# Minibinder design against a Microbacterium cupin

The target is a cupin type-2 domain-containing protein from an unclassified Microbacterium.

Target sequence: MTTDSSRLIAAGTRDLEEQNPFREGRIAPAKAMDGPGFKLRHLAFDAGVVMREHSAPVPLLLHVASGRVLLRIDDAEHELLPGAVFYIAPKVPHEVEASEPSRLLLTLIG

Starting binder, 68 residues: RTIQDLEDLLEEQGFKVDPSDILWVEIYLDAASSPDGNEAYKKMLDYYAKKMEKRYGVTKKELEKYRN

A model of the two together, with the target as the first chain:
């Protein structure tokens, strides 16, 4: 078994804020890391912004680093607060609305 | 040149730009460019590039200019 080198992407929320400032009325994407078998993206949502329904071709892990979002999936609505982690299987439609300025870490697996 | 530059240009042209369109086309534009990338990412790029063309008149070839 081979071990790759390590990388500190962000030591905490302040690093995330410095790396990817919010943009008014937008979702600001940033490439946090492409690694073996995954792509990690940092999404900064301004308040009220909606990521309209999407389905990814790979499994997703959604982490809420700061703020508050509503995840709509499978005819259900989940309020996700900082520290939340949510798994979404491939091809499952979902929508995310930021009720306040929010930061998500989105991991595409595969 | 970044996807934010494209978003600025479209707004300047008078489009009401959906942030979701910008987000997913950028993600799949980047993901599909990996040499060992999953073929499914290329299909997703085609899907969102068609949305960009339908909604904003931006071709897939034009989108390639905004890859980071």
């Amino acid at each position: 078994m081979t071990t790759d080198s390590s990388r500190l992407i962000a030591a905490g929320t302040r690093d995330l804020e410095e790396q990817n400032p919010f943009r008014e009325g937008r979702i600001a994407p940033a490439k946090a890391m492409d690694g073996p078998g995954f792509k990690l993206r940092h999404l900064a949502f301004d308040a009220g912004v909606v990521m309209r329904e999407h389905s990814a071709p790979v499994p997703l892990l959604l982490h809420v680093a700061s703020g508050r979002v509503l995840l709509r999936i499978d005819d259900a609505e989940h309020e996700l607060l900082p520290g939340a982690v949510f798994y979404i299987a491939p091809k499952v439609p979902h929508e995310v609305e930021a009720s306040e300025p929010s930061r998500l870490l989105l991991t595409l697996i595969g | 040149r970044t996807i934010q530059d494209l978003e600025d240009l479209l707004e300047e042209q008078g489009f009401k730009v959906d942030p979701s369109d910008i987000l997913w086309v950028e993600i799949y534009l980047d993901a599909a460019s990996s040499p060992d990338g999953n073929e499914a990412y290329k299909k997703m790029l085609d899907y969102y590039a068609k949305k960009m063309e339908k909604r904003y008149g931006v071709t897939k070839k034009e989108l390639e200019k905004y890859r980071n």

All structures and binding effects here are model predictions, and experiments might show something different.

## 1. L23V

The binder is altered by L23V in helix 2, and its predicted grip on the target tightens. Leucine lies against target I27, P29, L43 and M51, and valine keeps all but P29. The shorter side chain may fit this hydrophobic patch more comfortably, although contacts also shift elsewhere: binder Q4 gains a hydrogen bond to target R23, and binder Y28 loses its bond to target H54. The swap is carried forward.

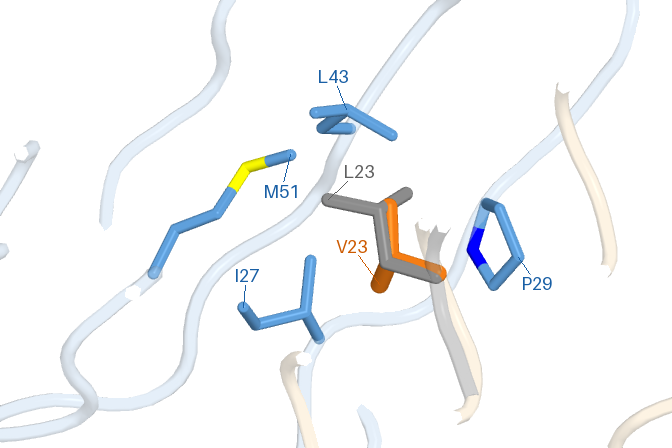
L23V, with the old side chain in gray, the new one in orange, and target I27, P29, L43 and M51 in blue. In every panel, a dashed line is a polar contact in that particular model; the discussion ignores those that don't recur across predictions.

## 2. A40I

A40I, in helix 3, is evaluated for its effect on binding, and the prediction is unfavorable. Both side chains rest on target P57, so the added bulk finds no new partner. It may nudge the binder out of position, since binder P19 loses target R26 and binder V23 loses target M51. Alanine stays.

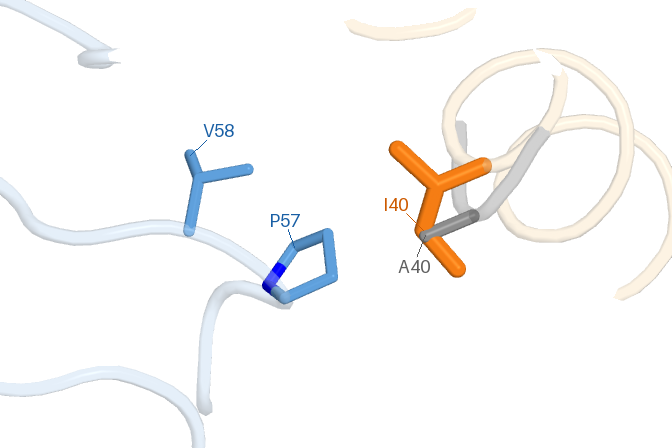
A40I beside target P57 and V58.

## 3. E7D

The E7D candidate is predicted to bind worse than the best design so far. Either acid at this helix 1 position touches target R26 and forms a salt bridge with it. The shorter aspartate might reach the arginine with poorer geometry, but the contacts themselves do not explain the drop.

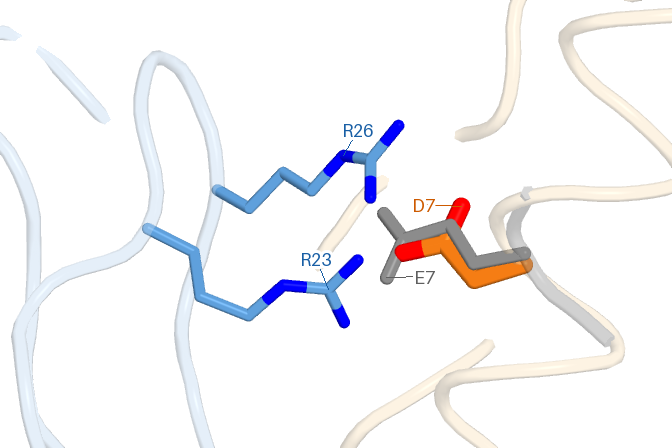
E7D with target R23 and R26.

## 4. W24H

Carrying W24H in helix 2, the binder is expected to bind much like the best design so far. Tryptophan contacts target R52 and H54, whereas histidine contacts M51 and H54. That a smaller ring does about as well suggests the full indole is unnecessary. With no clear gain, W24 is retained.

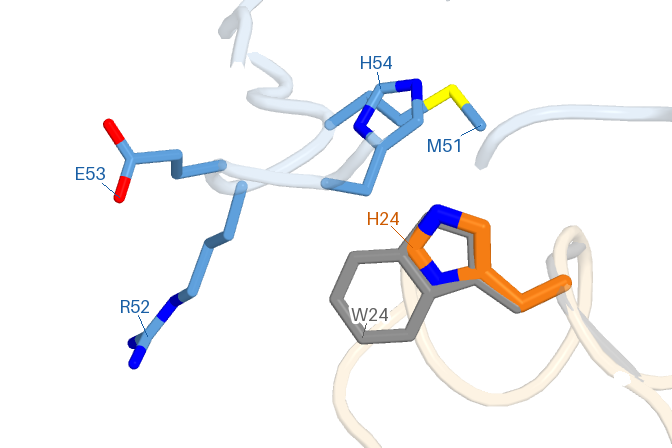
W24H with target M51, R52, E53 and H54.

## 5. D8W and D21H

Modeling suggests that, with D8W and D21H, the binder loses a great deal of affinity. D8 in helix 1 forms a salt bridge with target R26, and D21 in helix 2 does the same with target R52. Their replacements only graze these arginines. Lost charge pairing is the likely cause, though the cost cannot be divided between the swaps.

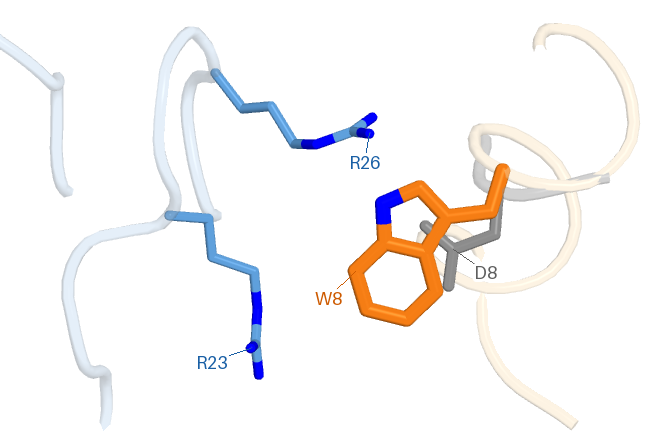
D8W near target R23 and R26.

## 6. D36W

D36W weakens predicted binding. In this binder loop, aspartate touches target M1, while tryptophan spreads over target T2, D34, G35 and P36. The wider footprint does not account for a loss; one possibility is that the site is exposed to water and better suits a small charged residue. The swap is dropped.

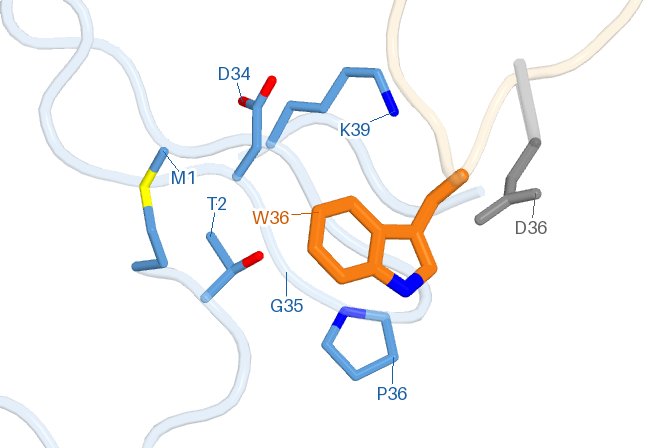
D36W among target M1, T2, D34, G35, P36 and K39.

## 7. S20T

S20T alters the start of helix 2, and the binder's modeled hold becomes firmer. Serine hydrogen-bonds to the backbone of target V50 and R52. Threonine keeps the R52 bond and adds packing against target M51 and H54, so its extra methyl group probably supplies nonpolar contact while the hydroxyl still anchors the helix. This candidate becomes the best design so far.

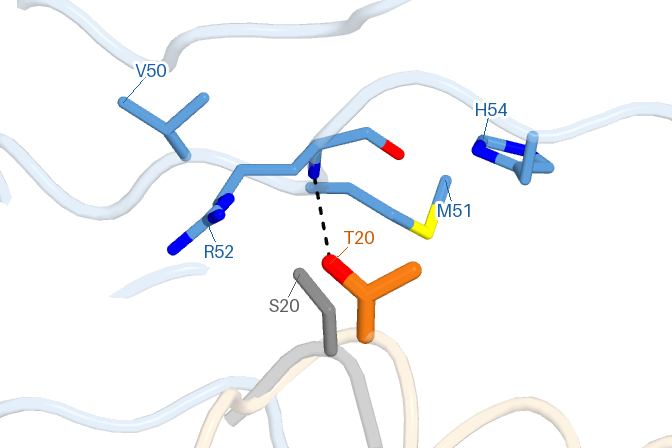
S20T with target V50, M51, R52 and H54.

## 8. E7Q and Y28W

E7Q and Y28W are assessed together, and the computed effect on binding is unfavorable. Glutamine still lies against target R26 but cannot form the salt bridge. In helix 2, tryptophan extends the tyrosine's contact with target P57 to A56 and L108. The lost charge, the larger ring or both could be responsible, and neither swap is kept.

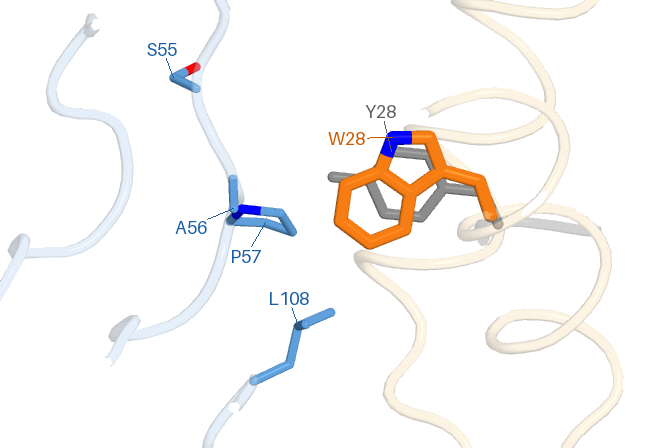
Y28W with target S55, A56, P57 and L108.

## 9. E7F and I27V

For the candidate with E7F and I27V, the predicted interface is weaker. Phenylalanine gives up the salt bridge to target R26 and hardly reaches that residue. In helix 2, valine touches target R41 just as the binder's isoleucine does. The contacts point toward position 7, but the pairing leaves that an inference.

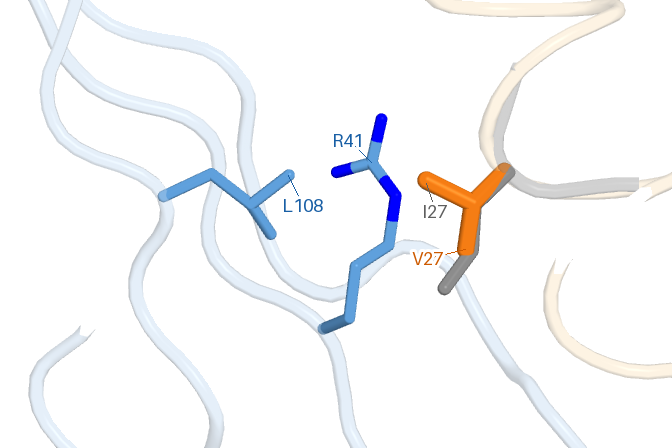
Binder swap I27V beside target R41 and L108.

## 10. W24L and E26A

With W24L and E26A in helix 2, the binder is predicted to bind better than the best design so far. Leucine stays against target M51 and H54, giving up tryptophan's contact with L106 and hydrogen bond to H54. Alanine touches target P29, as glutamate does. Binder T20 gains a bond to the backbone of target V50 and binder V23 again meets target M51, suggesting that smaller side chains let the helix settle. Both swaps are carried forward.

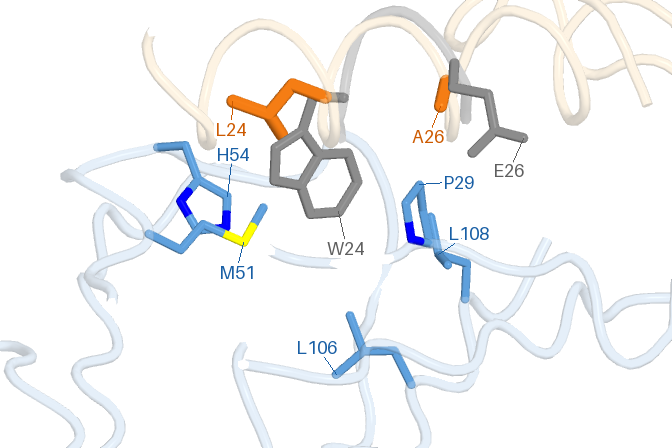
W24L and E26A with target P29, M51, H54, L106 and L108.

## 11. L24W

Modeling indicates that, upon L24W, the binder loses affinity. Tryptophan again reaches target L106, but binder T20 loses its bond to target V50 and binder V23 parts from target M51. Because binder A26 remains, this reversal isolates position 24: leucine is preferred, possibly because it leaves its neighbors better seated. L24 stays.

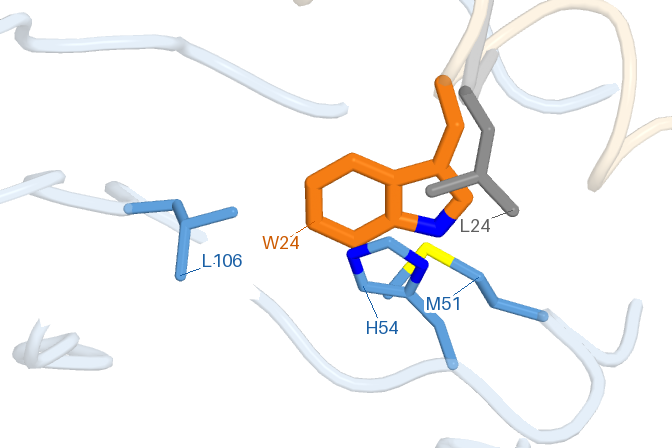
L24W with target M51, H54 and L106.

## 12. A31Y

A31Y sharply weakens predicted binding. This helix 2 alanine sits against target K39, whereas tyrosine makes no lasting contact with the target. Binder T20 also loses its packing against target M51. The likely reading is that a methyl group fits here and an aromatic ring has no room.

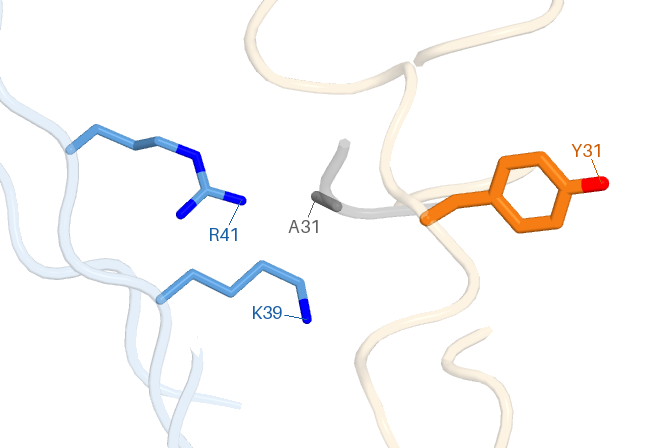
A31Y near target K39 and R41.

## 13. V23I and L24V

The binder is changed by V23I and L24V, and its computed grip loosens. Isoleucine adds target P29 to the contacts at position 23, the same set that leucine makes in the starting binder. Valine at 24 keeps target H54 but loses M51. Extra bulk at 23 or shorter reach at 24 could each contribute, and both swaps are dropped.

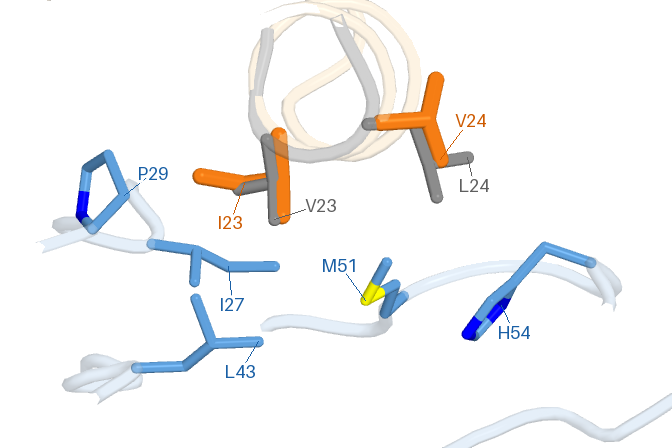
V23I and L24V with target I27, P29, L43, M51 and H54.

## 14. V23W and A40W

V23W and A40W are evaluated as a pair, and the binding prediction is strongly unfavorable. Tryptophan at 23 adds target P29, H54 and L106 to valine's contacts, while position 40 still touches only target P57. Binder T20 and L24 both lose target M51. The large rings may hold the helices away from their preferred positions, though neither swap is tested alone.

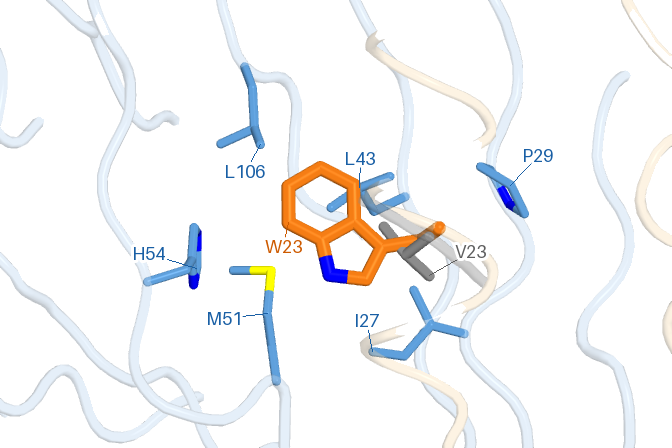
V23W among target I27, P29, L43, M51, H54 and L106.

## 15. V23A

Carrying V23A, the binder is expected to bind about as well as the best design so far. Alanine keeps target I27 and M51 but no longer reaches L43. The binder's own I27 now meets target R41, L43 and L108, which may compensate. Valine is retained.

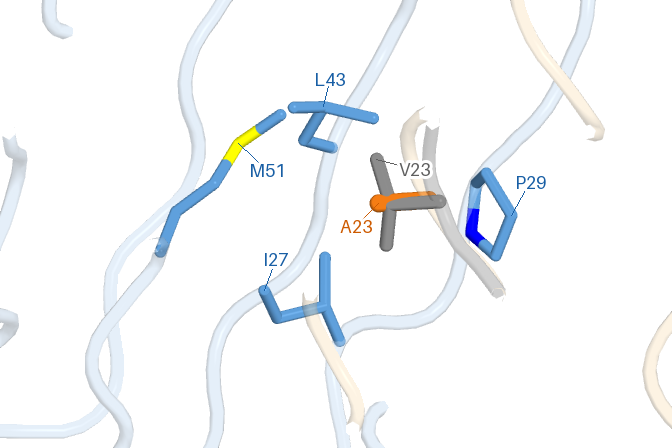
V23A with target I27, P29, L43 and M51.

## 16. L24F

With L24F, the binder is modeled as binding worse than the best design so far. Phenylalanine touches target M51 and H54 just as leucine does, but binder T20 loses its contact with M51. As with tryptophan, a rigid ring here may disturb the neighboring packing.

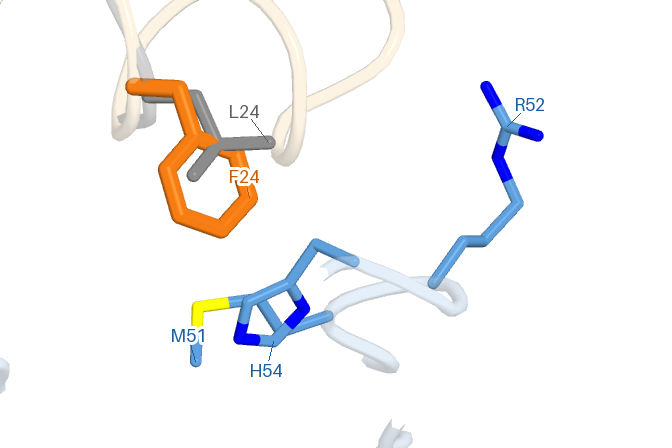
L24F with target M51, R52 and H54.

## 17. Y28V

Modeling suggests that Y28V costs the binder affinity. Tyrosine rests on target P57, while valine has no stable target contact, and binder Y41 also loses target L108. Aromatic rings pack well against proline, and valine is probably too short to do that job. Tyrosine stays.

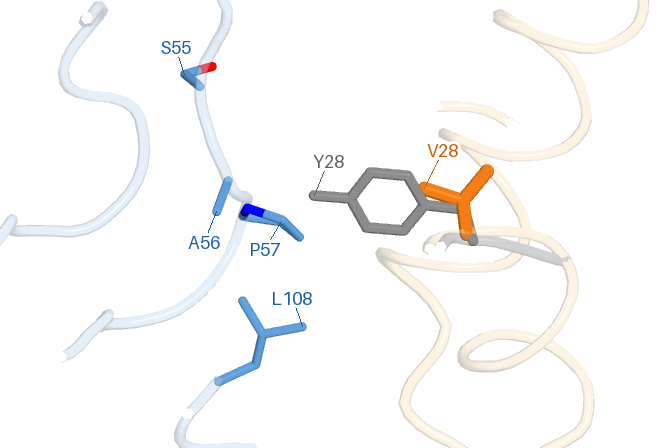
Y28V with target S55, A56, P57 and L108.

## 18. Q4L and E7Q

Together, Q4L and E7Q in helix 1 have little effect on predicted binding. Leucine loses glutamine's hydrogen bond to target R23 but still touches it, adding contacts with target A28 and P29 and a backbone hydrogen bond to R26. Glutamine at 7 forfeits the salt bridge to target R26, while binder S34 and D36 gain polar contacts with target K39. Gains and losses may cancel, and the pair is not adopted.

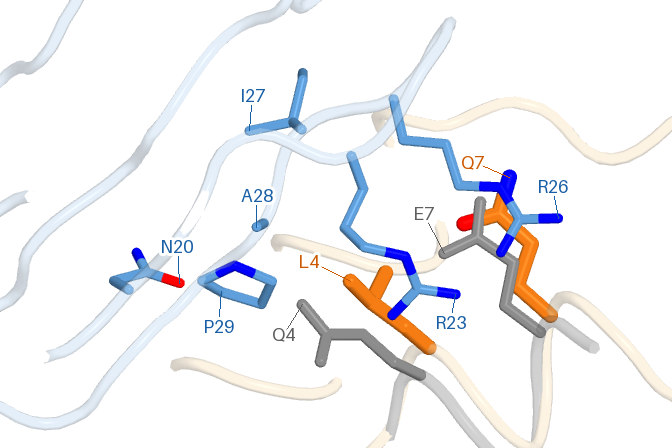
Q4L and E7Q with target N20, R23, R26, I27, A28 and P29.

## 19. Q4K and A26L

The binder is altered by Q4K and A26L, and its predicted hold slackens. Lysine loses glutamine's hydrogen bond and packing with target R23 and finds no steady partner, perhaps because the nearby arginines repel it. Leucine at 26 touches target P29, as alanine does. New salt bridges from binder D5 to target R23 and R26 do not rescue the candidate, and the swaps' separate effects are unknown.

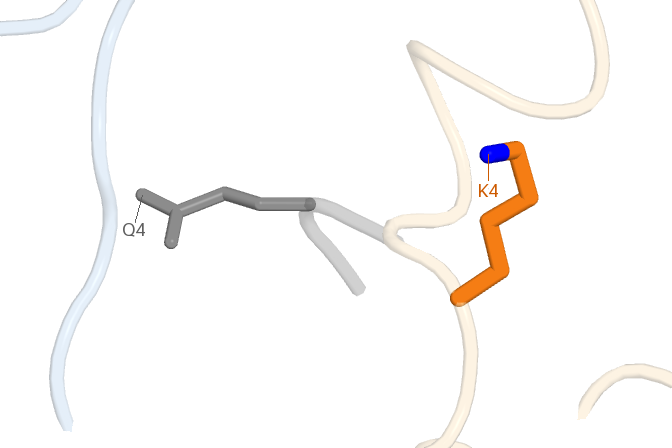
Q4K, with the old binder laid onto the new pose and no target residue close enough to be drawn.

## The resulting design and what the predictions favor

The best design overall is candidate 10, which carries S20T, L23V, W24L and E26A. It is predicted to bind far better than the starting binder, and its interface is modeled with confidence.

Final sequence: RTIQDLEDLLEEQGFKVDPTDIVLVAIYLDAASSPDGNEAYKKMLDYYAKKMEKRYGVTKKELEKYRN

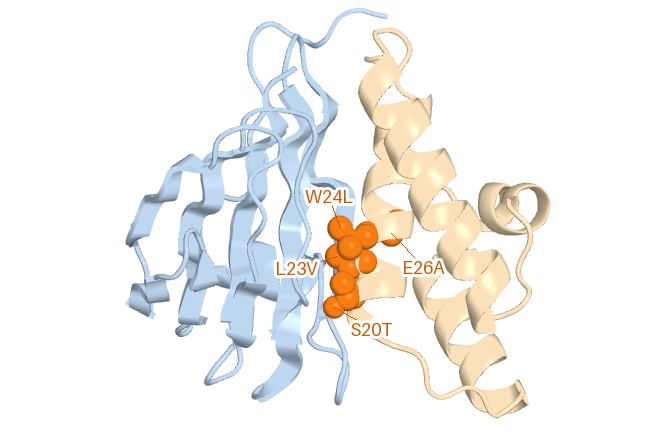
The final complex, with the target in pale blue, the binder in pale orange and the side chains that differ from the start as orange spheres.

The predictions favor modest side chains where helix 2 meets target I27, L43, M51 and H54. That means valine or alanine at binder position 23, leucine rather than tryptophan or phenylalanine at 24, and threonine at 20 to combine packing with hydrogen bonds to the target backbone. Alanine suffices at 26, although its own benefit is not established.

Around this core, the models favor acids facing the target's arginines: binder E7, D8 and E11 toward R26, and binder D18 and D21 toward R52. Glutamate is preferred to aspartate at 7, but evidence on removing these charges comes only from paired swaps, and E11 and D18 are untested. Target P57 is covered by binder Y28, A40, Y41 and M44, with tyrosine preferred to valine at 28. Binder Y41, never varied, also hydrogen-bonds to the backbone of target G110.

The predictions argue against enlarging the binder's alanines at 31 and 40, putting tryptophan at 36, or stripping acids from beside the arginines. A larger side chain that touches more of this target often fares worse, so a swap is best judged along with what happens to its neighbors' contacts.